Nanobody substitutions against a Methanobrevibacter DUF3194 protein

The surface this nanobody covers combines the side of a helix with the exposed edge of a beta strand. It belongs to a DUF3194 domain-containing protein from Methanobrevibacter, and it mixes hydrophobic patches with many acidic side chains.

Target sequence, possibly one domain of the protein: MSKLKKLSDEDLSIISNEFGLILEKEVSKVISTKELEDLDLDITLIYENDQLDVDVDLGVLPDKLSNITEKSLDIAIDEAYLRFDSFIDDNYRV

Starting nanobody (VHH): QVQLVESGGGLVQPGRSLRLSCAASGYISDNTPMAWYRQAPGKQRELVASIVSRSITVYADSVKGRFTISRDNGKNTVYLQMNSLKPEDTAVYYCNVDQGKYWGQGTQVTVSS

Predicted structure:
Amino acid sequence: MSKLKKLSDEDLSIISNEFGLILEKEVSKVISTKELEDLDLDITLIYENDQLDVDVDLGVLPDKLSNITEKSLDIAIDEAYLRFDSFIDDNYRV
Amino acid sequence: QVQLVESGGGLVQPGRSLRLSCAASGYISDNTPMAWYRQAPGKQRELVASIVSRSITVYADSVKGRFTISRDNGKNTVYLQMNSLKPEDTAVYYCNVDQGKYWGQGTQVTVSS
């Protein structure tokens, strides 16, 4: 397993935006554009001790969002983490 | 082709709030990312918050829970509500549209007693 390179503030800005795009792409596979517009997804990027962590929080969900849709969102978020890990491996490990 | 005008900066005491606004001229689609960055003296510019799409926001860990980014697509305007301000938030705040393509001139926020 290759080592994570030291990330600058500029690197963290690029990485944060890229995770947002990956997350949107994966979530769009499991819900409609209209459902996505009713949803709030908050991303926090944490970089401490040369470790990069990403956290996805769902905001207040609309009352009409089904239990099945919530499980599908969780799966999409997990897939986004996997795609993000691949992006980091390809671009930021030495 | 797109011009950005920031407003709302100023001098405030710690613990107070400010609301920054950035109005864009020209066409900006609802899916075009809009963001706030800041730069303190002697530091690199850093992302504060971004609306990546209608439903997806990104926050720096240092501002999460205190700052809220929002947009009014009908006015082509992005906002940054900054609550519980700290001296460490002192910086020039820059509006950004389309992932670095368009930048405003910046607005100074100073948090000091």

Numbering runs sequentially along each chain and follows no antibody scheme. The binder's CDR2 lies along target strand residues L41 to I43 and reaches across to the helix running through S13, N17, L21 and E24. Framework residues add contacts around it.

Nothing here is measured: the structures are models, and every effect on binding is a computed judgment of the modelled interface. Each round makes substitutions in the binder and compares the result with the reference, the best design so far.

1. Q: In the binder's CDR2, S55 rests against target L36 and hydrogen-bonds to its backbone, while also pairing backbone to backbone with target L41. What does S to V at position 55 do? A: Predicted affinity stays about the same, and the starting design remains the reference. V55 packs against target E24 and L36 but loses the serine's hydrogen bonds, and smaller contacts shift elsewhere. The added nonpolar surface may roughly offset the polar losses.

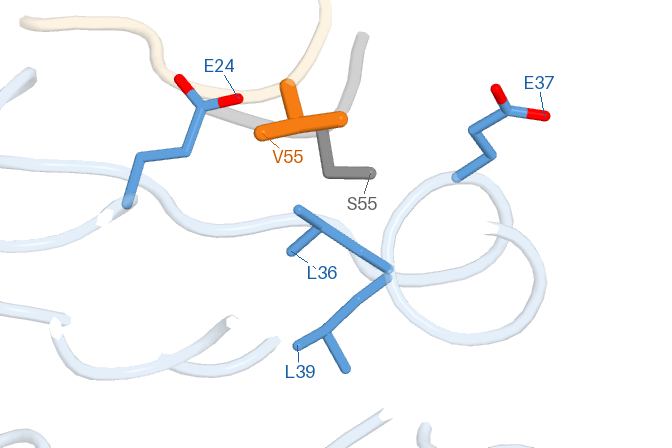
S to V at position 55, with the old side chain in gray, the new one in orange and target E24, L36, E37 and L39 in blue. Here and below, any dashes link polar atoms that lie close in one sampled model; the text follows the consensus of the predictions, so the two can differ.

2. Q: Binder V58, also in CDR2, sits against S16 of the target helix and I43 of the strand. How does the design take V to E at position 58? A: Predicted affinity decreases sharply, and the substitution is dropped. The model finds no reliable placement for the binder, so there are no new contacts to read. A likely cause is the cost of burying a negative charge against a hydrophobic residue on an already acidic target.

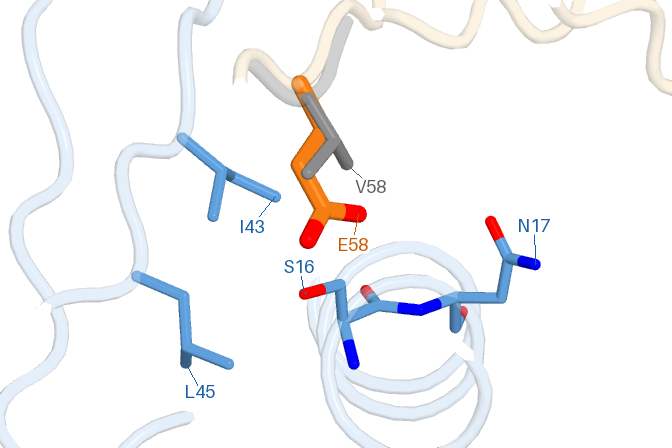
V to E at position 58, overlaid on the earlier pose near target S16, N17, I43 and L45.

3. Q: Binder T57 pairs its backbone with target L41 and I43 and hydrogen-bonds to target D42. What follows from T to S at position 57? A: Predicted affinity increases, and this design becomes the reference. S57 keeps the backbone pairing, though the bond to D42 is absent from this model. Elsewhere, binder Y37 gains a hydrogen bond to target S13, and binder Y59 settles against D42. Removing a methyl group may let the strands fit together more easily, but the contacts offer no clear explanation.

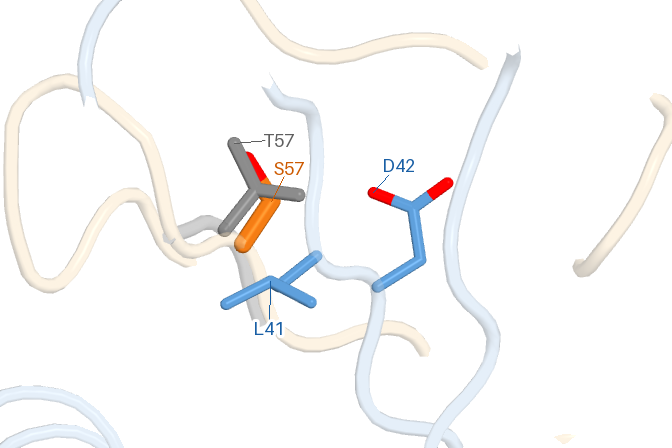
T to S at position 57, beside target L41 and D42.

4. Q: Binder V58 still touches target S16 and I43, between residues that pair with the target strand. What about V to P at position 58? A: The result is a large decrease in predicted affinity, with no convincing bound pose, so valine stays. Proline is nonpolar, but its ring restricts the backbone and removes the amide hydrogen. It probably distorts the stretch of CDR2 that lies along the target.

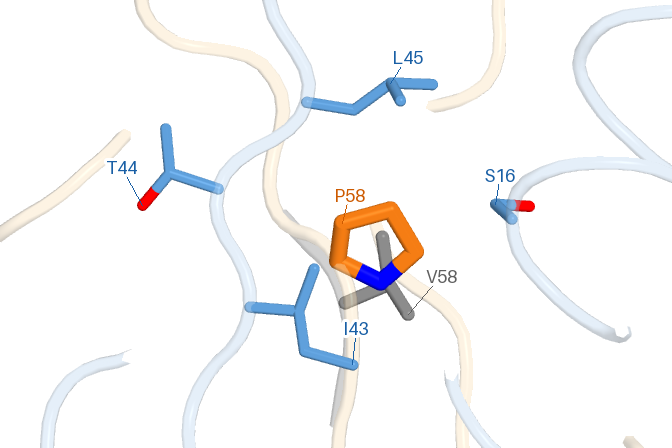
V to P at position 58, superimposed on the earlier pose with target S16, I43, T44 and L45.

5. Q: Binder R54 in CDR2 forms a salt bridge with target E37, V58 contacts target S16 and I43, and Q99 in CDR3 lies against target N17. What happens with R to T at position 54, V to T at position 58 and Q to P at position 99 together? A: Predicted affinity decreases steeply, and none is kept. The complex can no longer be modelled with confidence. The set removes a charge pair, puts a hydroxyl into a nonpolar contact and constrains CDR3, and any of these could be responsible.

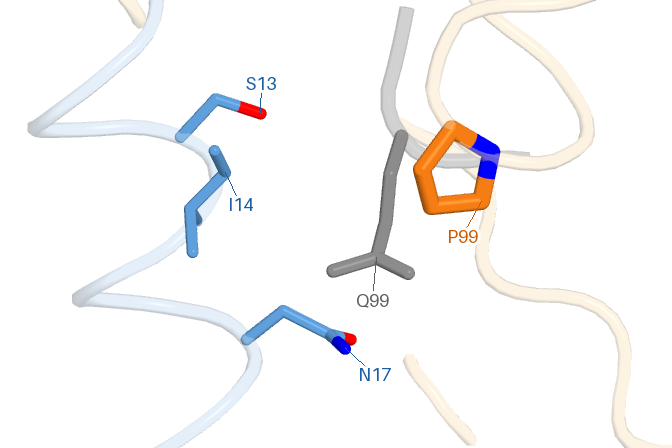
Q to P at position 99, placed on the earlier pose near target S13, I14 and N17.

6. Q: Binder Y59 in CDR2 leans on target D42 and makes backbone hydrogen bonds with target I43 and L45. Where does Y to H at position 59 lead? A: It increases predicted affinity, and H59 joins S57 in the reference. Histidine keeps the packing on D42 and the pairing with I43, and adds a hydrogen bond to D42, although the link to L45 goes. A compact ring that can donate a hydrogen bond plausibly suits this acidic neighbor.

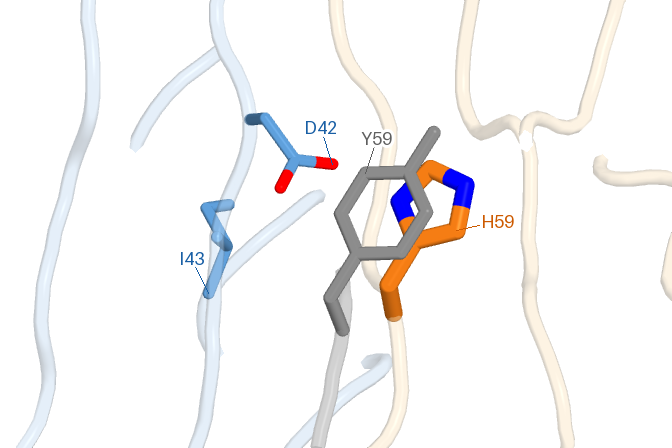
Y to H at position 59, next to target D42 and I43.

7. Q: In the current reference, binder Q99 only grazes target L21. What is the effect of Q to I at position 99? A: Predicted affinity increases, so I99 is carried forward. Isoleucine packs against both N17 and L21 on the target helix, and binder Q44 picks up a hydrogen bond to the backbone of target D9. The branched hydrocarbon side chain probably covers the leucine better than a polar amide does.

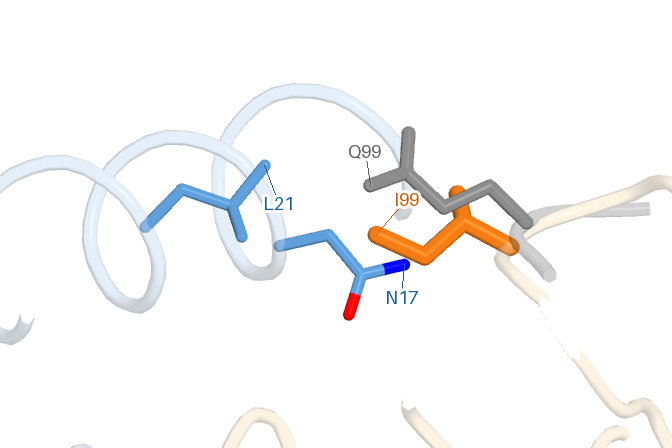
Q to I at position 99, with target N17 and L21.

8. Q: Binder S53 in CDR2 touches and hydrogen-bonds to target E24, R54 pairs with target E37, and V58 rests on target I43. How do S to R at position 53, R to G at position 54 and V to G at position 58 fare as a set? A: Predicted affinity decreases greatly, and the reference is unchanged. No dependable pose emerges. Arginine might seem a natural partner for E24, but the glycines strip away a salt bridge and a hydrophobic contact and may loosen CDR2. The individual effects cannot be separated.

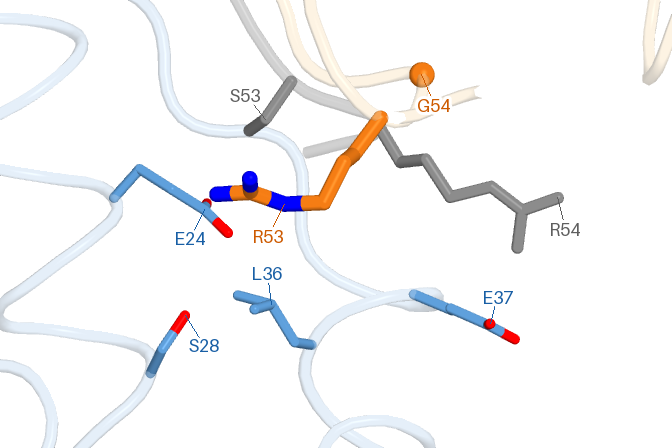
S to R at position 53 and R to G at position 54, overlaid on the earlier pose with target E24, S28, L36 and E37.

9. Q: Binder S53 bonds to target E24, I56 in CDR2 nestles among target L23, E24 and L41, and I99 covers target N17 and L21. What comes of S to D at position 53, I to T at position 56 and I to F at position 99? A: A large decrease in predicted affinity rules the set out, and the binder's placement is uncertain. Aspartate could repel E24, threonine brings polarity between leucines, and phenylalanine may be too bulky. This round cannot tell which matters most.

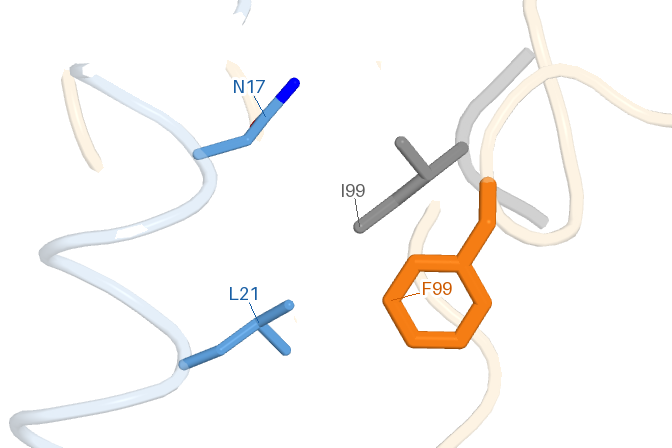
I to F at position 99, set on the earlier pose beside target N17 and L21.

10. Q: In CDR2, binder V52 contacts target G20 and L21, I56 contacts target L23, E24 and L41, and V58 contacts target I43. What results from V to I at position 52, I to V at position 56 and V to I at position 58? A: Predicted affinity increases, and all three enter the reference. I52 and V56 keep their predecessors' partners, while I58 reaches target S16 as well as I43. Binder S50 loses its hydrogen bond to target N17. Redistributing bulk among branched nonpolar side chains may improve the fit, though no single substitution can be credited.

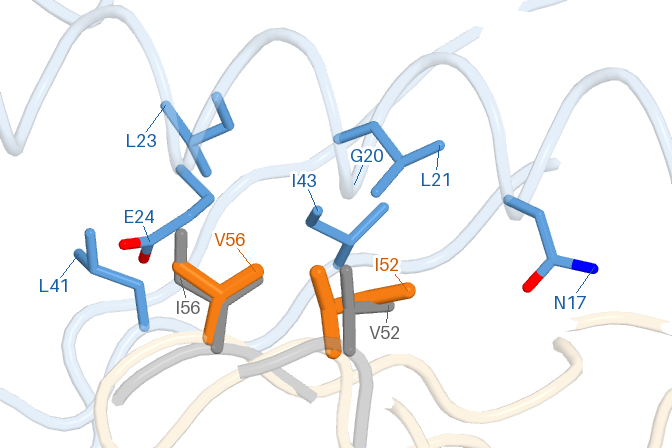
I to V at position 56 and V to I at position 52, among target N17, G20, L21, L23, E24, L41 and I43.

11. Q: Binder S55 hydrogen-bonds to the backbones of target L36 and L41, I58 touches target S16 and I43, and I99 touches target N17 and L21. What about S to V at position 55, I to L at position 58 and I to Q at position 99? A: Predicted affinity decreases by a wide margin, and the set is discarded. V55 packs on target L36, L39 and L41 but loses the bond to L36. L58 keeps the same partners, and Q99 retains only L21. Undoing round 7 probably contributes, whereas V55 alone was neutral in an earlier design. Leucine's different shape may also matter.

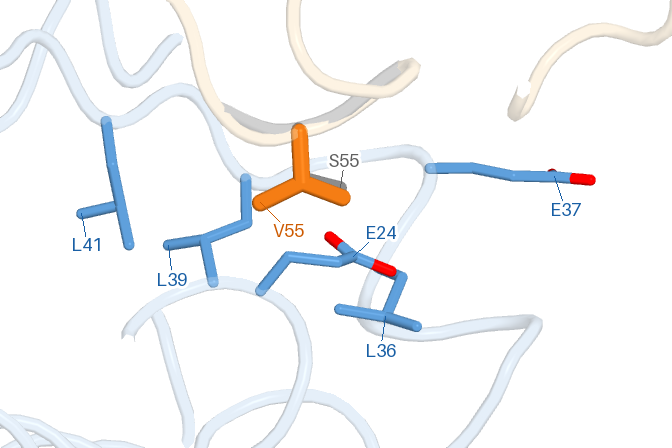
S to V at position 55, with target E24, L36, E37, L39 and L41.

12. Q: Binder S57 pairs with the backbone of target L41 and I43, and in this reference it also hydrogen-bonds to target D42. What does S to K at position 57 bring? A: Predicted affinity is essentially unchanged, so serine remains. K57 preserves the pairing and exchanges the D42 bond for a salt bridge with target D40. Exposed salt bridges compete with water, which may be why the exchange yields no net gain.

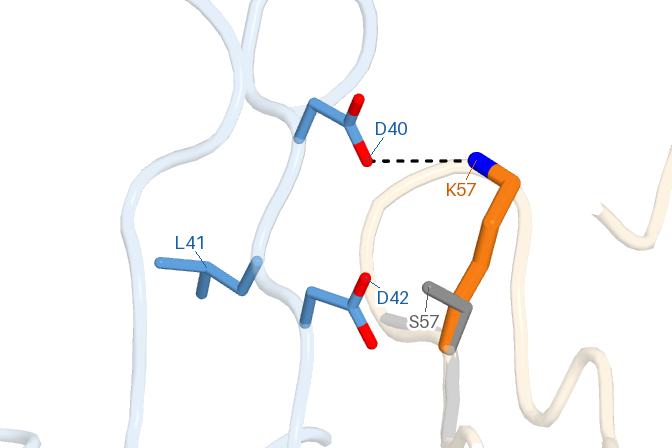
S to K at position 57, alongside target D40, L41 and D42.

13. Q: Binder I58 spans target S16 and I43. How does I to A at position 58 compare? A: Here predicted affinity decreases strongly, and isoleucine is retained. A58 still touches I43 but no longer reaches S16. The framework contacts shift too, with binder Y37 switching from target N17 to S13 and binder Q44 releasing target D9. Alanine probably leaves the space between helix and strand underfilled.

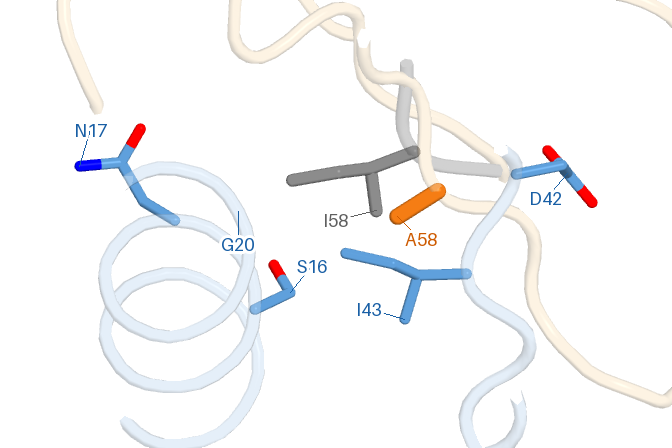
I to A at position 58, surrounded by target S16, N17, G20, D42 and I43.

14. Q: Binder S57 bonds to target D42 while its backbone pairs with target L41 and I43. What happens on making S to G at position 57? A: The decrease in predicted affinity is large, and S57 stays. The pairing survives, but the D42 bond disappears and binder H59 stops packing on D42. Since lysine gives up that bond without penalty, the likelier cause is glycine's flexibility, which makes an ordered strand costlier to hold.

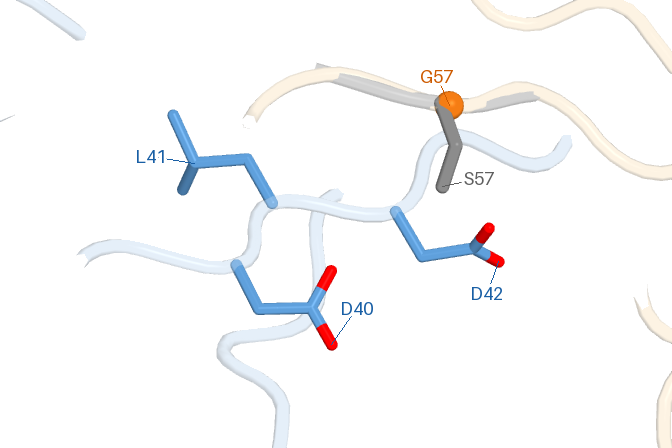
S to G at position 57, opposite target D40, L41 and D42.

15. Q: Binder V56 is tucked against target L23, E24 and L41. What follows from V to Q at position 56? A: Predicted affinity decreases markedly, and the reference keeps valine. The model gives no trustworthy arrangement of the complex. A longer, polar side chain probably fits poorly between the leucines, where its amide would have trouble finding partners.

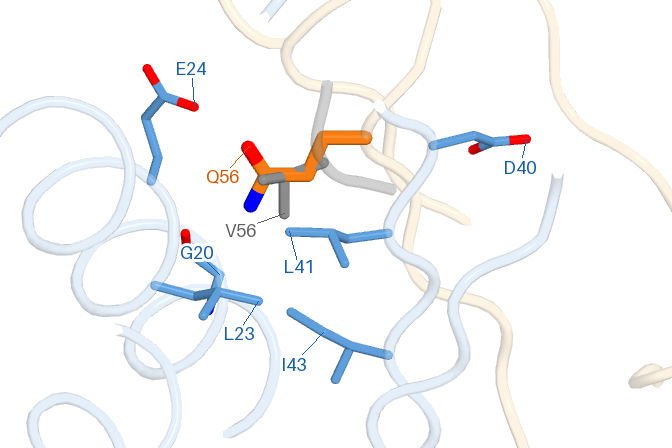
V to Q at position 56, overlaid on the earlier pose with target G20, L23, E24, D40, L41 and I43.

16. Q: Binder I99 lies across target N17 and L21. What does I to H at position 99 do? A: Predicted affinity decreases, and the substitution is not adopted. H99 touches L21 but loses N17. Like glutamine, the polar ring seems to cover this part of the helix less well than isoleucine.

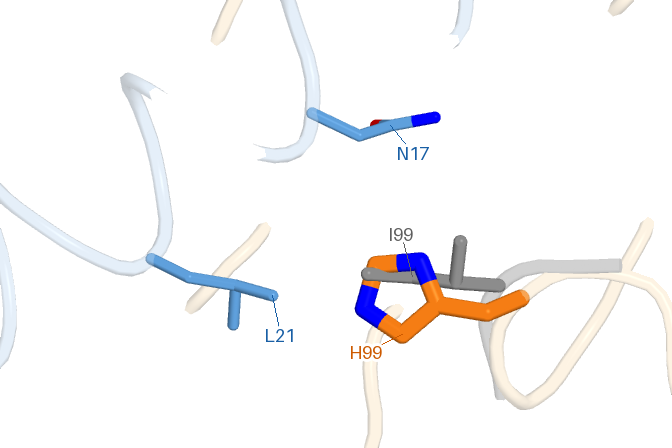
I to H at position 99, near target N17 and L21.

The best design overall comes from round 10. It carries I52, V56, S57, I58, H59 and I99, its interface is modelled with confidence, and its predicted affinity is far higher than that of the starting design.

Final sequence: QVQLVESGGGLVQPGRSLRLSCAASGYISDNTPMAWYRQAPGKQRELVASIISRSVSIHADSVKGRFTISRDNGKNTVYLQMNSLKPEDTAVYYCNVDIGKYWGQGTQVTVSS

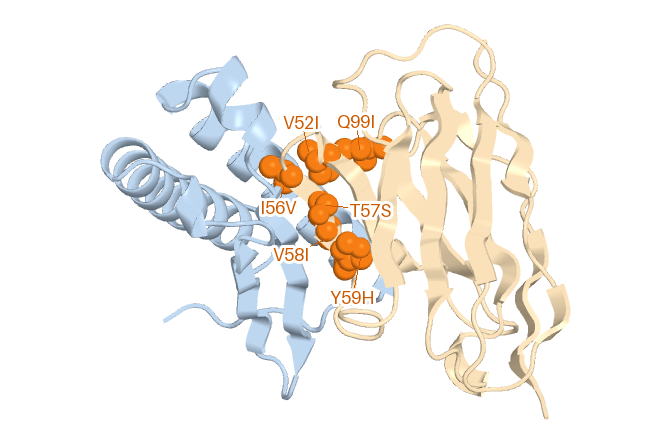
The whole final complex, with the target in pale blue, the binder in pale orange and the side chains that differ from the start as orange spheres.

For this target, the predictions favor a CDR2 that pairs its backbone with target L41 and I43 and sets branched hydrophobic side chains against the strand and helix. Binder position 58 suits isoleucine or valine against target S16 and I43, and position 56 suits valine or isoleucine against target L23 and L41. The best design also has isoleucine at position 52, over target G20 and L21, and isoleucine is preferred at position 99, over target N17 and L21.

Along the acidic strand edge, the models favor histidine at binder position 59, facing target D42, and serine at position 57, where lysine does about as well. Binder S53 and R54 are reasonable to keep, though neither is tested alone. The predictions argue against glutamate, proline or alanine at position 58, glycine at 57, glutamine at 56, and glutamine or histidine at 99.